# Editing a minibinder against an RNA 2',3'-cyclic phosphodiesterase

The target is an RNA 2',3'-cyclic phosphodiesterase from the Patescibacteria group.

Target sequence: MKHRLFTAIDLPDTTVSEIVTLQPQLEKLKAPLVWEKRPHMTLNFLGQIPDDEVPLVKKALTQATQSAYQFTLQPLYVETLYSRHEPTILYLSLAKSEELNDLHKSLIVNLESITPQPRKFLPHITIAQLRRTDPVSTKRFMDLISDFESPQFTPLTVEKISLYQSLITQAGTTHQKLATFMLQSLLL

Starting binder sequence: QDYLTEEEIRAFLHYLAAGRADESLQRDPEIQELVALFREYEAARAIDPHGPEARKLRRKTVWPLHTGLRENAELRESNERFLAEYN

Predicted structure:
């Protein structure tokens, strides 16, 4: 049996509340948005992992996180992500973080023998899917979002990463947390 | 996997602005407009990379870039060749 796995940073309640506060403001743009039920920041998409290899993934995640200290991230702006040059996602961008980049590189190194990971990385927090619609409506939305003023977001502390399984159900795709991996605290 | 990072977008737009793409792309009025928008965006970034003008110009530049990559095979092929060497 294989499991569809990914690693992610969970969001604190304050960040989730700030995203929910955005939703009425974004609804005014009248795009076919589907809100992300559990906003998070994906670190790695591991793909299909055999059940007997899940312990190896957990060991790799422990090794990557035991050498990393807790850090902060700063969400910045609502932006649009393009997949195959179509706008598909609204997300929060983040200020550059050397700690996040170092953690991601460590994850790649520790996962290489199990599931090689691409080095390309766009830190982001998905807030909504943008469903495909006609080109005229899409252009109108893109014109409107260009003027959208993002509020100021609270910095978030990254204390852990989580391993998730994606499950396809009759109600759609859900995520089940399989494990958490704590980063090192600077407090002594 | 099939998205462009901010760094990739800016690197390709710099490549176009430097006149390093094929002559047919350099002469294309839509590409010339895209390069002009990109220059405005870069000027705004130099003043305040997080300011409202820089963010607005980024959005105004990125949408036509992706439209071009979707609809103009020559631009798309130029981008693919550029990224293969850049990465």
């Amino acid at each position: 049996m294989k499991h569809r796995l990914f690693t992610a940073i969970d969001l604190p309640d304050t960040t989730v509340s700030e995203i929910v506060t955005l939703q009425p403001q974004l609804e005014k743009l009248k795009a076919p948005l589907v809100w992300e039920k559990r906003p998070h920041m994906t670190l790695n998409f591991l793909g299909q992992i055999p059940d007997d290899e899940v312990p190896l993934v957990k060991k790799a995640l422990t090794q990557a996180t035991q050498s990393a200290y807790q850090f902060t991230l700063q969400p910045l702006y609502v932006e649009t992500l393009y997949s195959r040059h179509e706008p598909t996602i609204l997300y929060l961008s983040l200020a550059k973080s050397e700690e996040l980049n170092d953690l991601h590189k460590s994850l790649i190194v520790n996962l290489e023998s199990i599931t090689p990971q691409p080095r390309k990385f766009l830190p982001h927090i998905t807030i909504a899917q943008l469903r495909r619609t006609d080109p005229v409506s899409t252009k109108r939305f893109m014109d409107l979002i260009s003027d959208f003023e993002s509020p100021q977001f609270t910095p978030l502390t990254v204390e852990k990463i989580s391993l998730y399984q994606s499950l396809i159900t009759q109600a759609g795709t859900t995520h089940q947390k399989l494990a958490t991996f704590m980063l090192q605290s600077l407090l002594l | 996997q099939d998205y462009l990072t901010e760094e990739e977008i800016r690197a390709f737009l710099h490549y176009l602005a430097a006149g390093r793409a094929d002559e047919s792309l350099q002469r294309d009025p839509e590409i010339q407009e895209l390069v002009a928008l990109f220059r405005e965006y870069e000027a705004a970034r130099a003043i305040d990379p997080h300011g409202p003008e820089a963010r607005k110009l980024r959005r105004k530049t990125v949408w036509p870039l992706h439209t071009g990559l979707r609809e103009n095979a020559e631009l798309r092929e130029s981008n693919e060749r550029f990224l293969a060497e850049y990465n």

All structures and binding effects here are predicted rather than measured, and may be mistaken.

## Trial 1: H66Q

The binder bearing H66Q is predicted to stick to the target far worse than its parent, the starting design. In the parent, H66 in helix 4 rests against target Y82 and H85 and hydrogen-bonds to H85. Glutamine can also form hydrogen bonds, but is more flexible and has no ring. The variant cannot be placed reliably on the target, so the cause of the loss remains open.

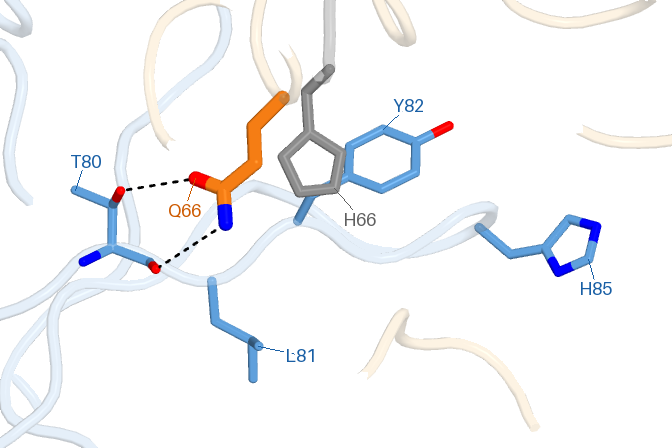
H66Q near target Y82 and H85, with the old side chain gray, the new one orange and target residues blue. The close-ups each come from a single predicted structure, whose polar contacts are dashed; the text follows the consensus of the predictions, so the two can differ.

## Trial 2: E7D

Variant E7D is predicted to be a weaker binder than the parent. Binder E7, in helix 1, only grazes target K96, whereas the shorter aspartate forms a salt bridge with it. The binder also shifts, gaining contacts with target Y77, E79 and S150 but losing others, including the salt bridge from its K56 to target D147. The new ion pair apparently does not pay for the rearrangement.

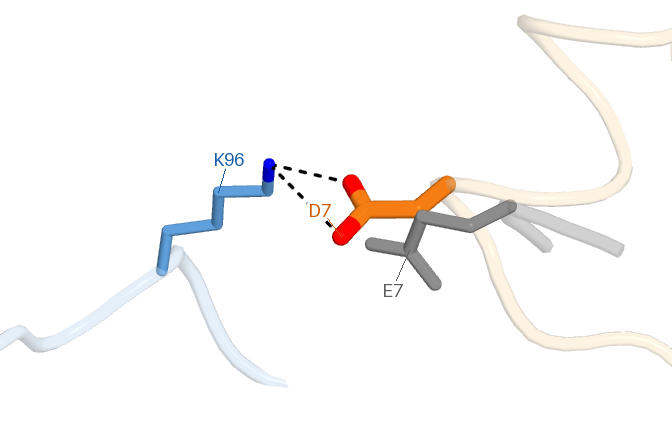
E7D beside target K96.

## Trial 3: E8I+R55K+R70L

The modelled interface after E8I+R55K+R70L is far less stable. In the parent, binder E8, R55 and R70 form salt bridges with target K120, E149 and E86, respectively, and R70 also hydrogen-bonds to the backbone of target H85. Isoleucine and leucine side chains can make neither kind of bond, while lysine keeps only part of arginine's chemistry. No dependable pose emerges, and the blame cannot be divided among the edits.

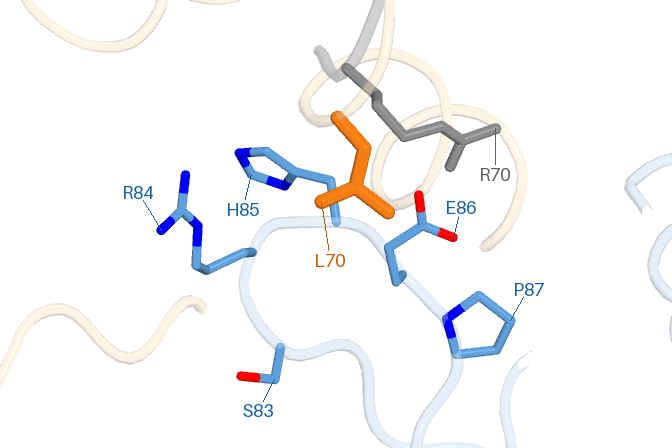
R70L laid onto the parent's pose, near target R84, H85 and E86.

## Trial 4: V62T

The binder bearing V62T is expected to hold the target better than the parent. Threonine has nearly the shape of valine, and either one lies against target Y82 from helix 4. Elsewhere, binder D2 gains a salt bridge with target R84 and binder R55 a hydrogen bond to target Y77, while binder R59 loses its bonds to the backbone of target I145 and F148. The new hydroxyl has no evident target partner, so the benefit may be indirect. This variant becomes the parent.

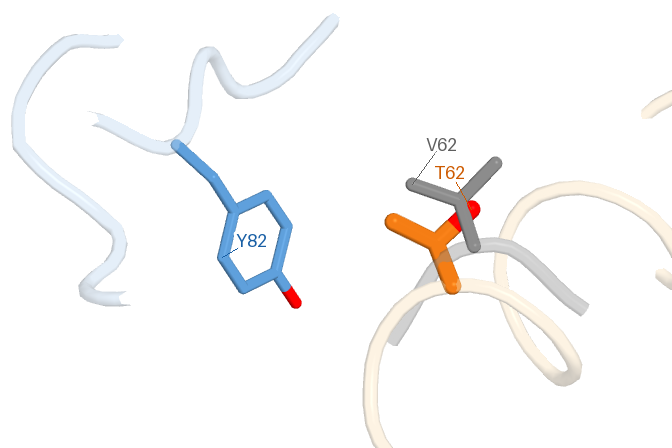
V62T beside target Y82.

## Trial 5: Q1L+R58V+H66F

Variant Q1L+R58V+H66F is predicted to be a severely compromised binder. Binder F66 still lies against target Y82 and H85, but cannot hydrogen-bond to H85. Valine at binder position 58 gives up the salt bridge to target E79, and the binder's first residue loses an already faint contact. The missing polar bonds are a likely cause, though no edit is tested alone.

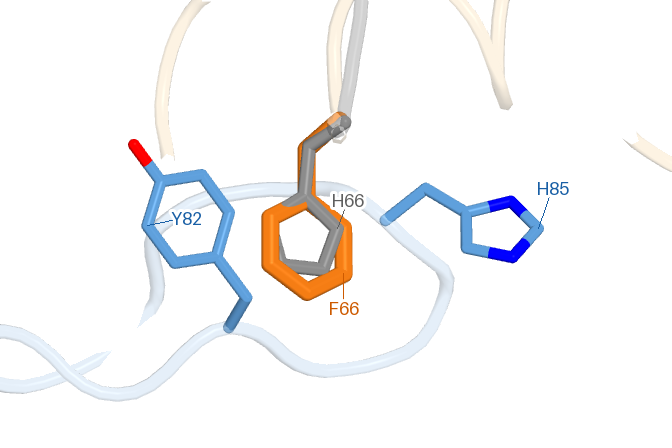
H66F beside target Y82 and H85.

## Trial 6: R55M+R59I+R70Y

After R55M+R59I+R70Y, the computed interface is much less stable, with no well-defined pose. In the parent, binder R59 pairs with target E79 and hydrogen-bonds to the backbone of target V78 and S146. Binder R55 bonds to target Y77, and binder R70 to target H85 and E86. All the replacements are uncharged, which probably leaves helix 4 poorly matched to the target's acidic side chains and backbone carbonyls.

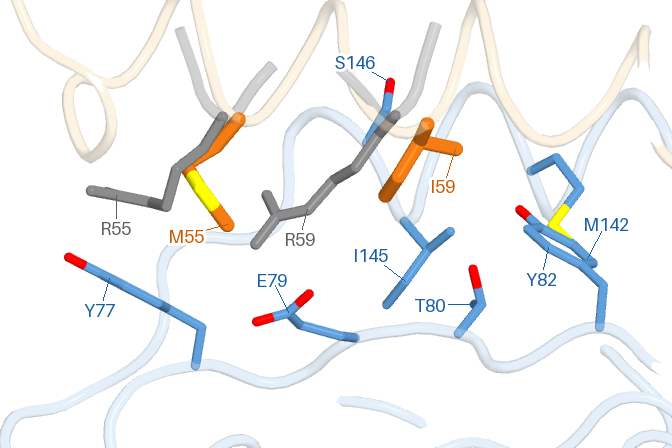
R59I and R55M near target Y77, E79 and S146.

## Trial 7: R55K+R59K+T62K

The binder bearing R55K+R59K+T62K is predicted to attach far more weakly than the parent, and its placement is uncertain. Lysine preserves the charge at binder positions 55 and 59, but lacks the flat guanidinium group with which arginine bridges neighboring acceptors. T62K also puts a long, charged side chain where a small one met target Y82. Either change could be responsible, but positive charge alone seems insufficient.

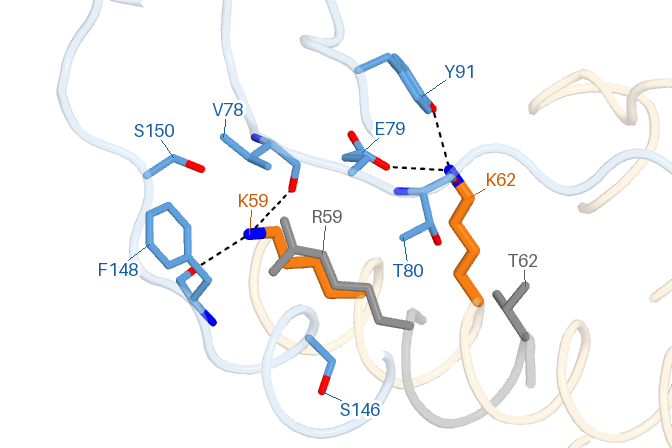
R59K and T62K near target V78, E79 and S146.

## Trial 8: D2I+T5S+R70Q

Variant D2I+T5S+R70Q is modelled as a much poorer binder. In the binder's N-terminal loop, I2 keeps the backbone hydrogen bond with target R84 but loses the salt bridge, and the smaller S5 scarcely reaches target K120. Binder Q70 makes a neutral hydrogen bond to target E86 in place of a salt bridge and lets go of target H85. These losses may add up.

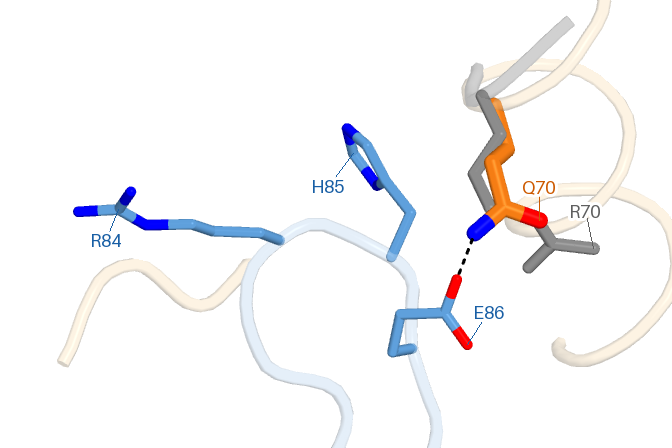
R70Q near target R84, H85 and E86.

## Trial 9: Y3F+K56R+H66Q

The interface after Y3F+K56R+H66Q is predicted to be more stable, and the variant becomes the parent. Binder F3, like the tyrosine before it, nestles against target L81, K120 and L122 and bonds to K120 through its backbone, so these contacts need no hydroxyl. Binder R56 leans on target D147, where lysine formed a salt bridge. Binder Q66 reproduces histidine's packing against target Y82 and H85 and its hydrogen bond to H85.

H66Q alone is very damaging in trial 1, so its effect appears to depend on the surrounding sequence, which now includes F3, R56 and T62. The contacts do not explain the gain.

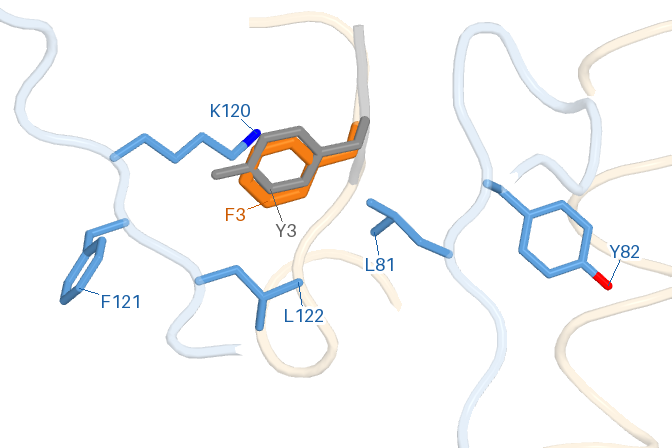
Y3F beside target L81, K120 and L122.

## Trial 10: E6D+D22P+W63Y

The binder bearing E6D+D22P+W63Y is predicted to grip the target better than the parent, and all three edits are carried forward. In helix 4, the smaller Y63 retains tryptophan's contacts with target Y82, T138, K139 and M142, but no longer reaches target P87. Binder R70 regains packing against target H85, while binder D2 releases target R84. Binder positions 6 and 22 make no lasting target contact, although proline might stiffen the loop at 22. Any of the edits could supply the benefit.

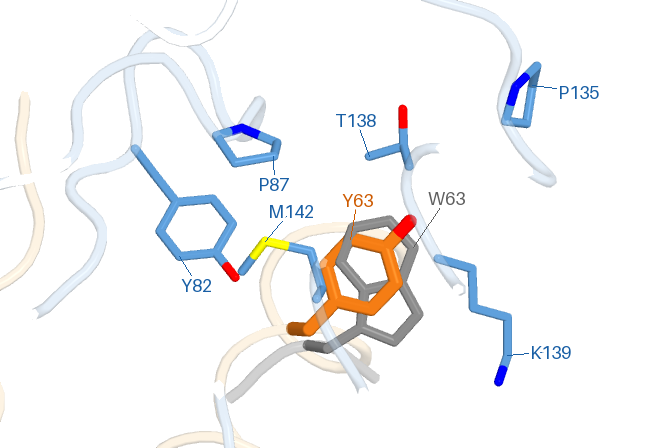
W63Y among target Y82, P87, T138, K139 and M142.

## Trial 11: R20K+P49E+L83V

Variant R20K+P49E+L83V is predicted to bind about as well as the parent, which is retained. Binder positions 20 and 49 lie in loops and position 83 in helix 5. None engages the target steadily before or after, which probably explains the tolerance.

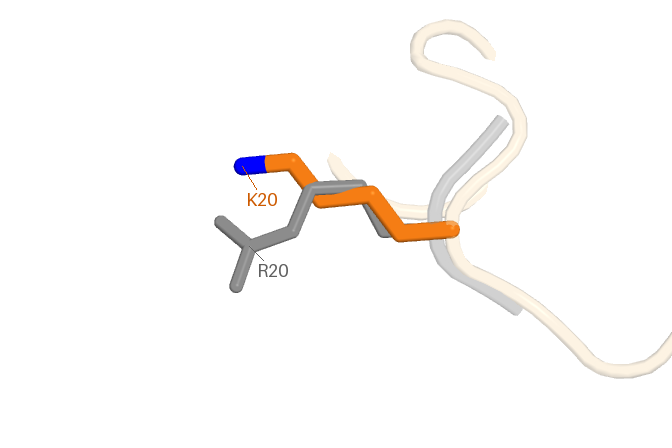
R20K, with no target residue close enough to draw.

## Trial 12: F3Y+T62V+Y63W

The modelled interface after F3Y+T62V+Y63W is far less stable. These edits restore starting residues and largely preserve the packing. Binder Y3 even adds a hydrogen bond to the backbone of target L122, and binder W63 trades target K139 for P87. Elsewhere, binder R55 loses its hydrogen bond to target Y77, and binder R70 its packing against target H85. Such modest changes hardly explain so large a drop, but the variant combines Q66 with Y3, V62 and W63, just as in trial 1.

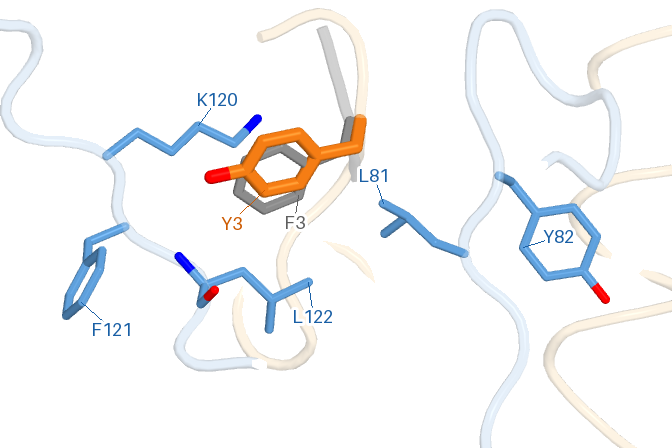
F3Y beside target L81, K120 and L122.

## Trial 13: K60H+Y63W+Q66F

The binder bearing K60H+Y63W+Q66F is expected to stick far worse than the parent. Binder H60 loses lysine's salt bridge to target D147, and binder F66 touches target Y82 but no longer H85. Binder W63, well packed in earlier designs, now makes no persistent target contact. This suggests that the combination unseats part of helix 4, since tryptophan itself can fit.

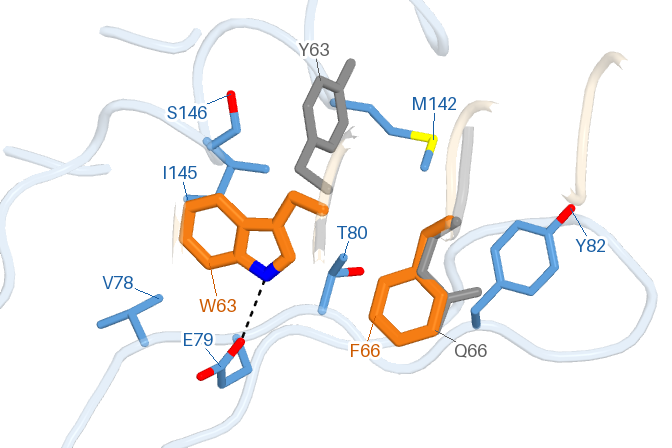
Y63W and Q66F, with the parent laid onto the new pose, near target E79, Y82 and M142.

## Trial 14: F3Y+D6E+R45Y

Variant F3Y+D6E+R45Y is computed to be a greatly weakened binder. Binder Y3 again bonds to the backbone of target L122, while binder positions 6 and 45 stay clear of the interface. The pose moves, separating binder Y63 from target Y82 and breaking the hydrogen bond from binder Q66 to target H85. New contacts near the binder's N-terminus seem not to compensate. Y3 paired with Q66 also fares badly in trials 1 and 12, which casts suspicion on the pairing without isolating it.

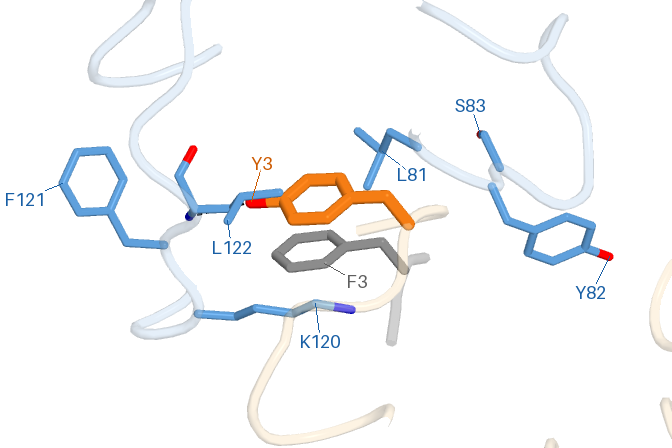
F3Y near target L81, Y82, K120 and L122.

## Trial 15: D2L+E8K+R59H

After D2L+E8K+R59H, the interface is predicted to be much less stable. E8K reverses a charge and removes the salt bridge to target K120. Binder H59 hydrogen-bonds to target E79, but lacks arginine's salt bridge there and its bond to the backbone of target S146. The binder shifts, and its L2 settles against target L122 while its F3 loses both that residue and target K120. Both the N-terminal and helix 4 anchors appear to suffer.

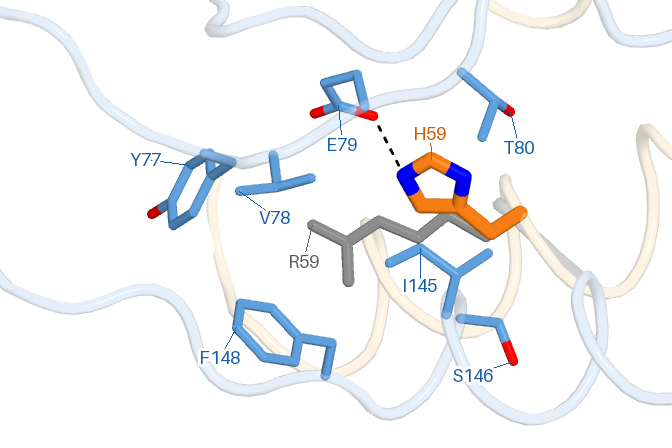
R59H near target V78, E79 and S146.

## Trial 16: K60S+Q66W+L69D

The binder bearing K60S+Q66W+L69D is predicted to hold the target far worse than the parent and finds no reliable position. Serine cannot replace the salt bridge from binder K60 to target D147. Tryptophan may crowd the site beside target Y82 and H85, and aspartate puts a charge where binder L69 offered H85 a nonpolar surface. Without a trustworthy pose, these explanations remain conjecture.

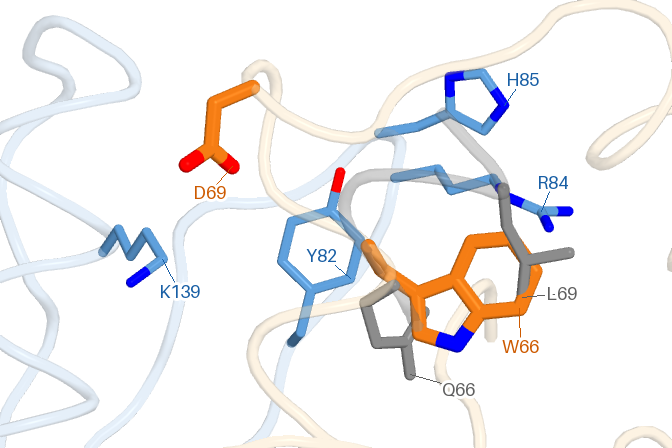
Q66W and L69D near target Y82, R84 and H85.

## Trial 17: E40R

Variant E40R is predicted to be roughly equivalent to the parent as a binder, and is not carried forward. Neither side chain at this helix 3 position stays in contact with the target, so the charge reversal presumably has little to disturb.

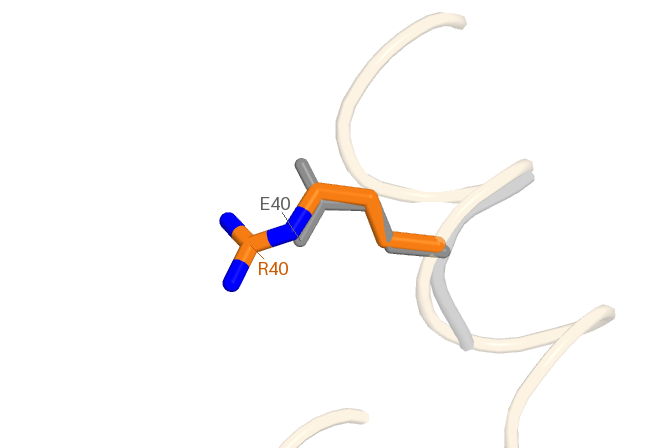
E40R, with no target residue near enough to show.

## The resulting design

The best design is the variant from trial 10, which carries Y3F+E6D+D22P+K56R+V62T+W63Y+H66Q. It is predicted to bind far better than the starting design, and its interface is modelled with confidence.

Final binder sequence: QDFLTDEEIRAFLHYLAAGRAPESLQRDPEIQELVALFREYEAARAIDPHGPEARRLRRKTTYPLQTGLRENAELRESNERFLAEYN

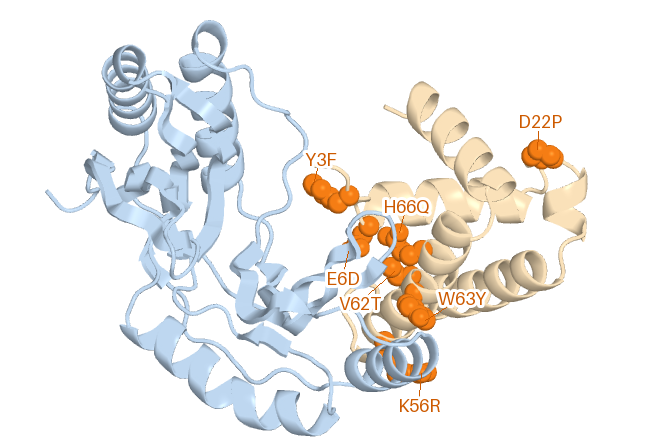
The final complex, with the target pale blue, the binder pale orange and side chains that differ from the start as orange spheres.

## What the target wants from a binder

The predictions favor a positively charged helix 4 facing the target's acidic groups and exposed backbone. Binder R58 and R59 pair with target E79, binder K60 and R56 meet target D147, and binder R55 and R70 hydrogen-bond to target Y77 and the H85 backbone, respectively.

Around target Y82 and H85, they favor a small threonine at binder position 62, the only improvement isolated by a single edit. The best combination adds tyrosine at 63, hydrogen-bonding glutamine at 66 and nonpolar leucine at 69, although glutamine succeeds only alongside F3, R56 and T62. A further anchor sets binder F3 against target L81, K120 and L122, with binder T5 and the acidic E8 also holding K120.

The predictions disfavor variants that replace the helix 4 arginines, even with lysine, put phenylalanine or tryptophan at binder position 66, or remove the acid at position 8, although all this evidence comes from combined edits. Binder positions 20, 40, 49 and 83 tolerate the changes tried. An added salt bridge or hydrogen bond is no predicted advantage here when established contacts are lost as the pose shifts.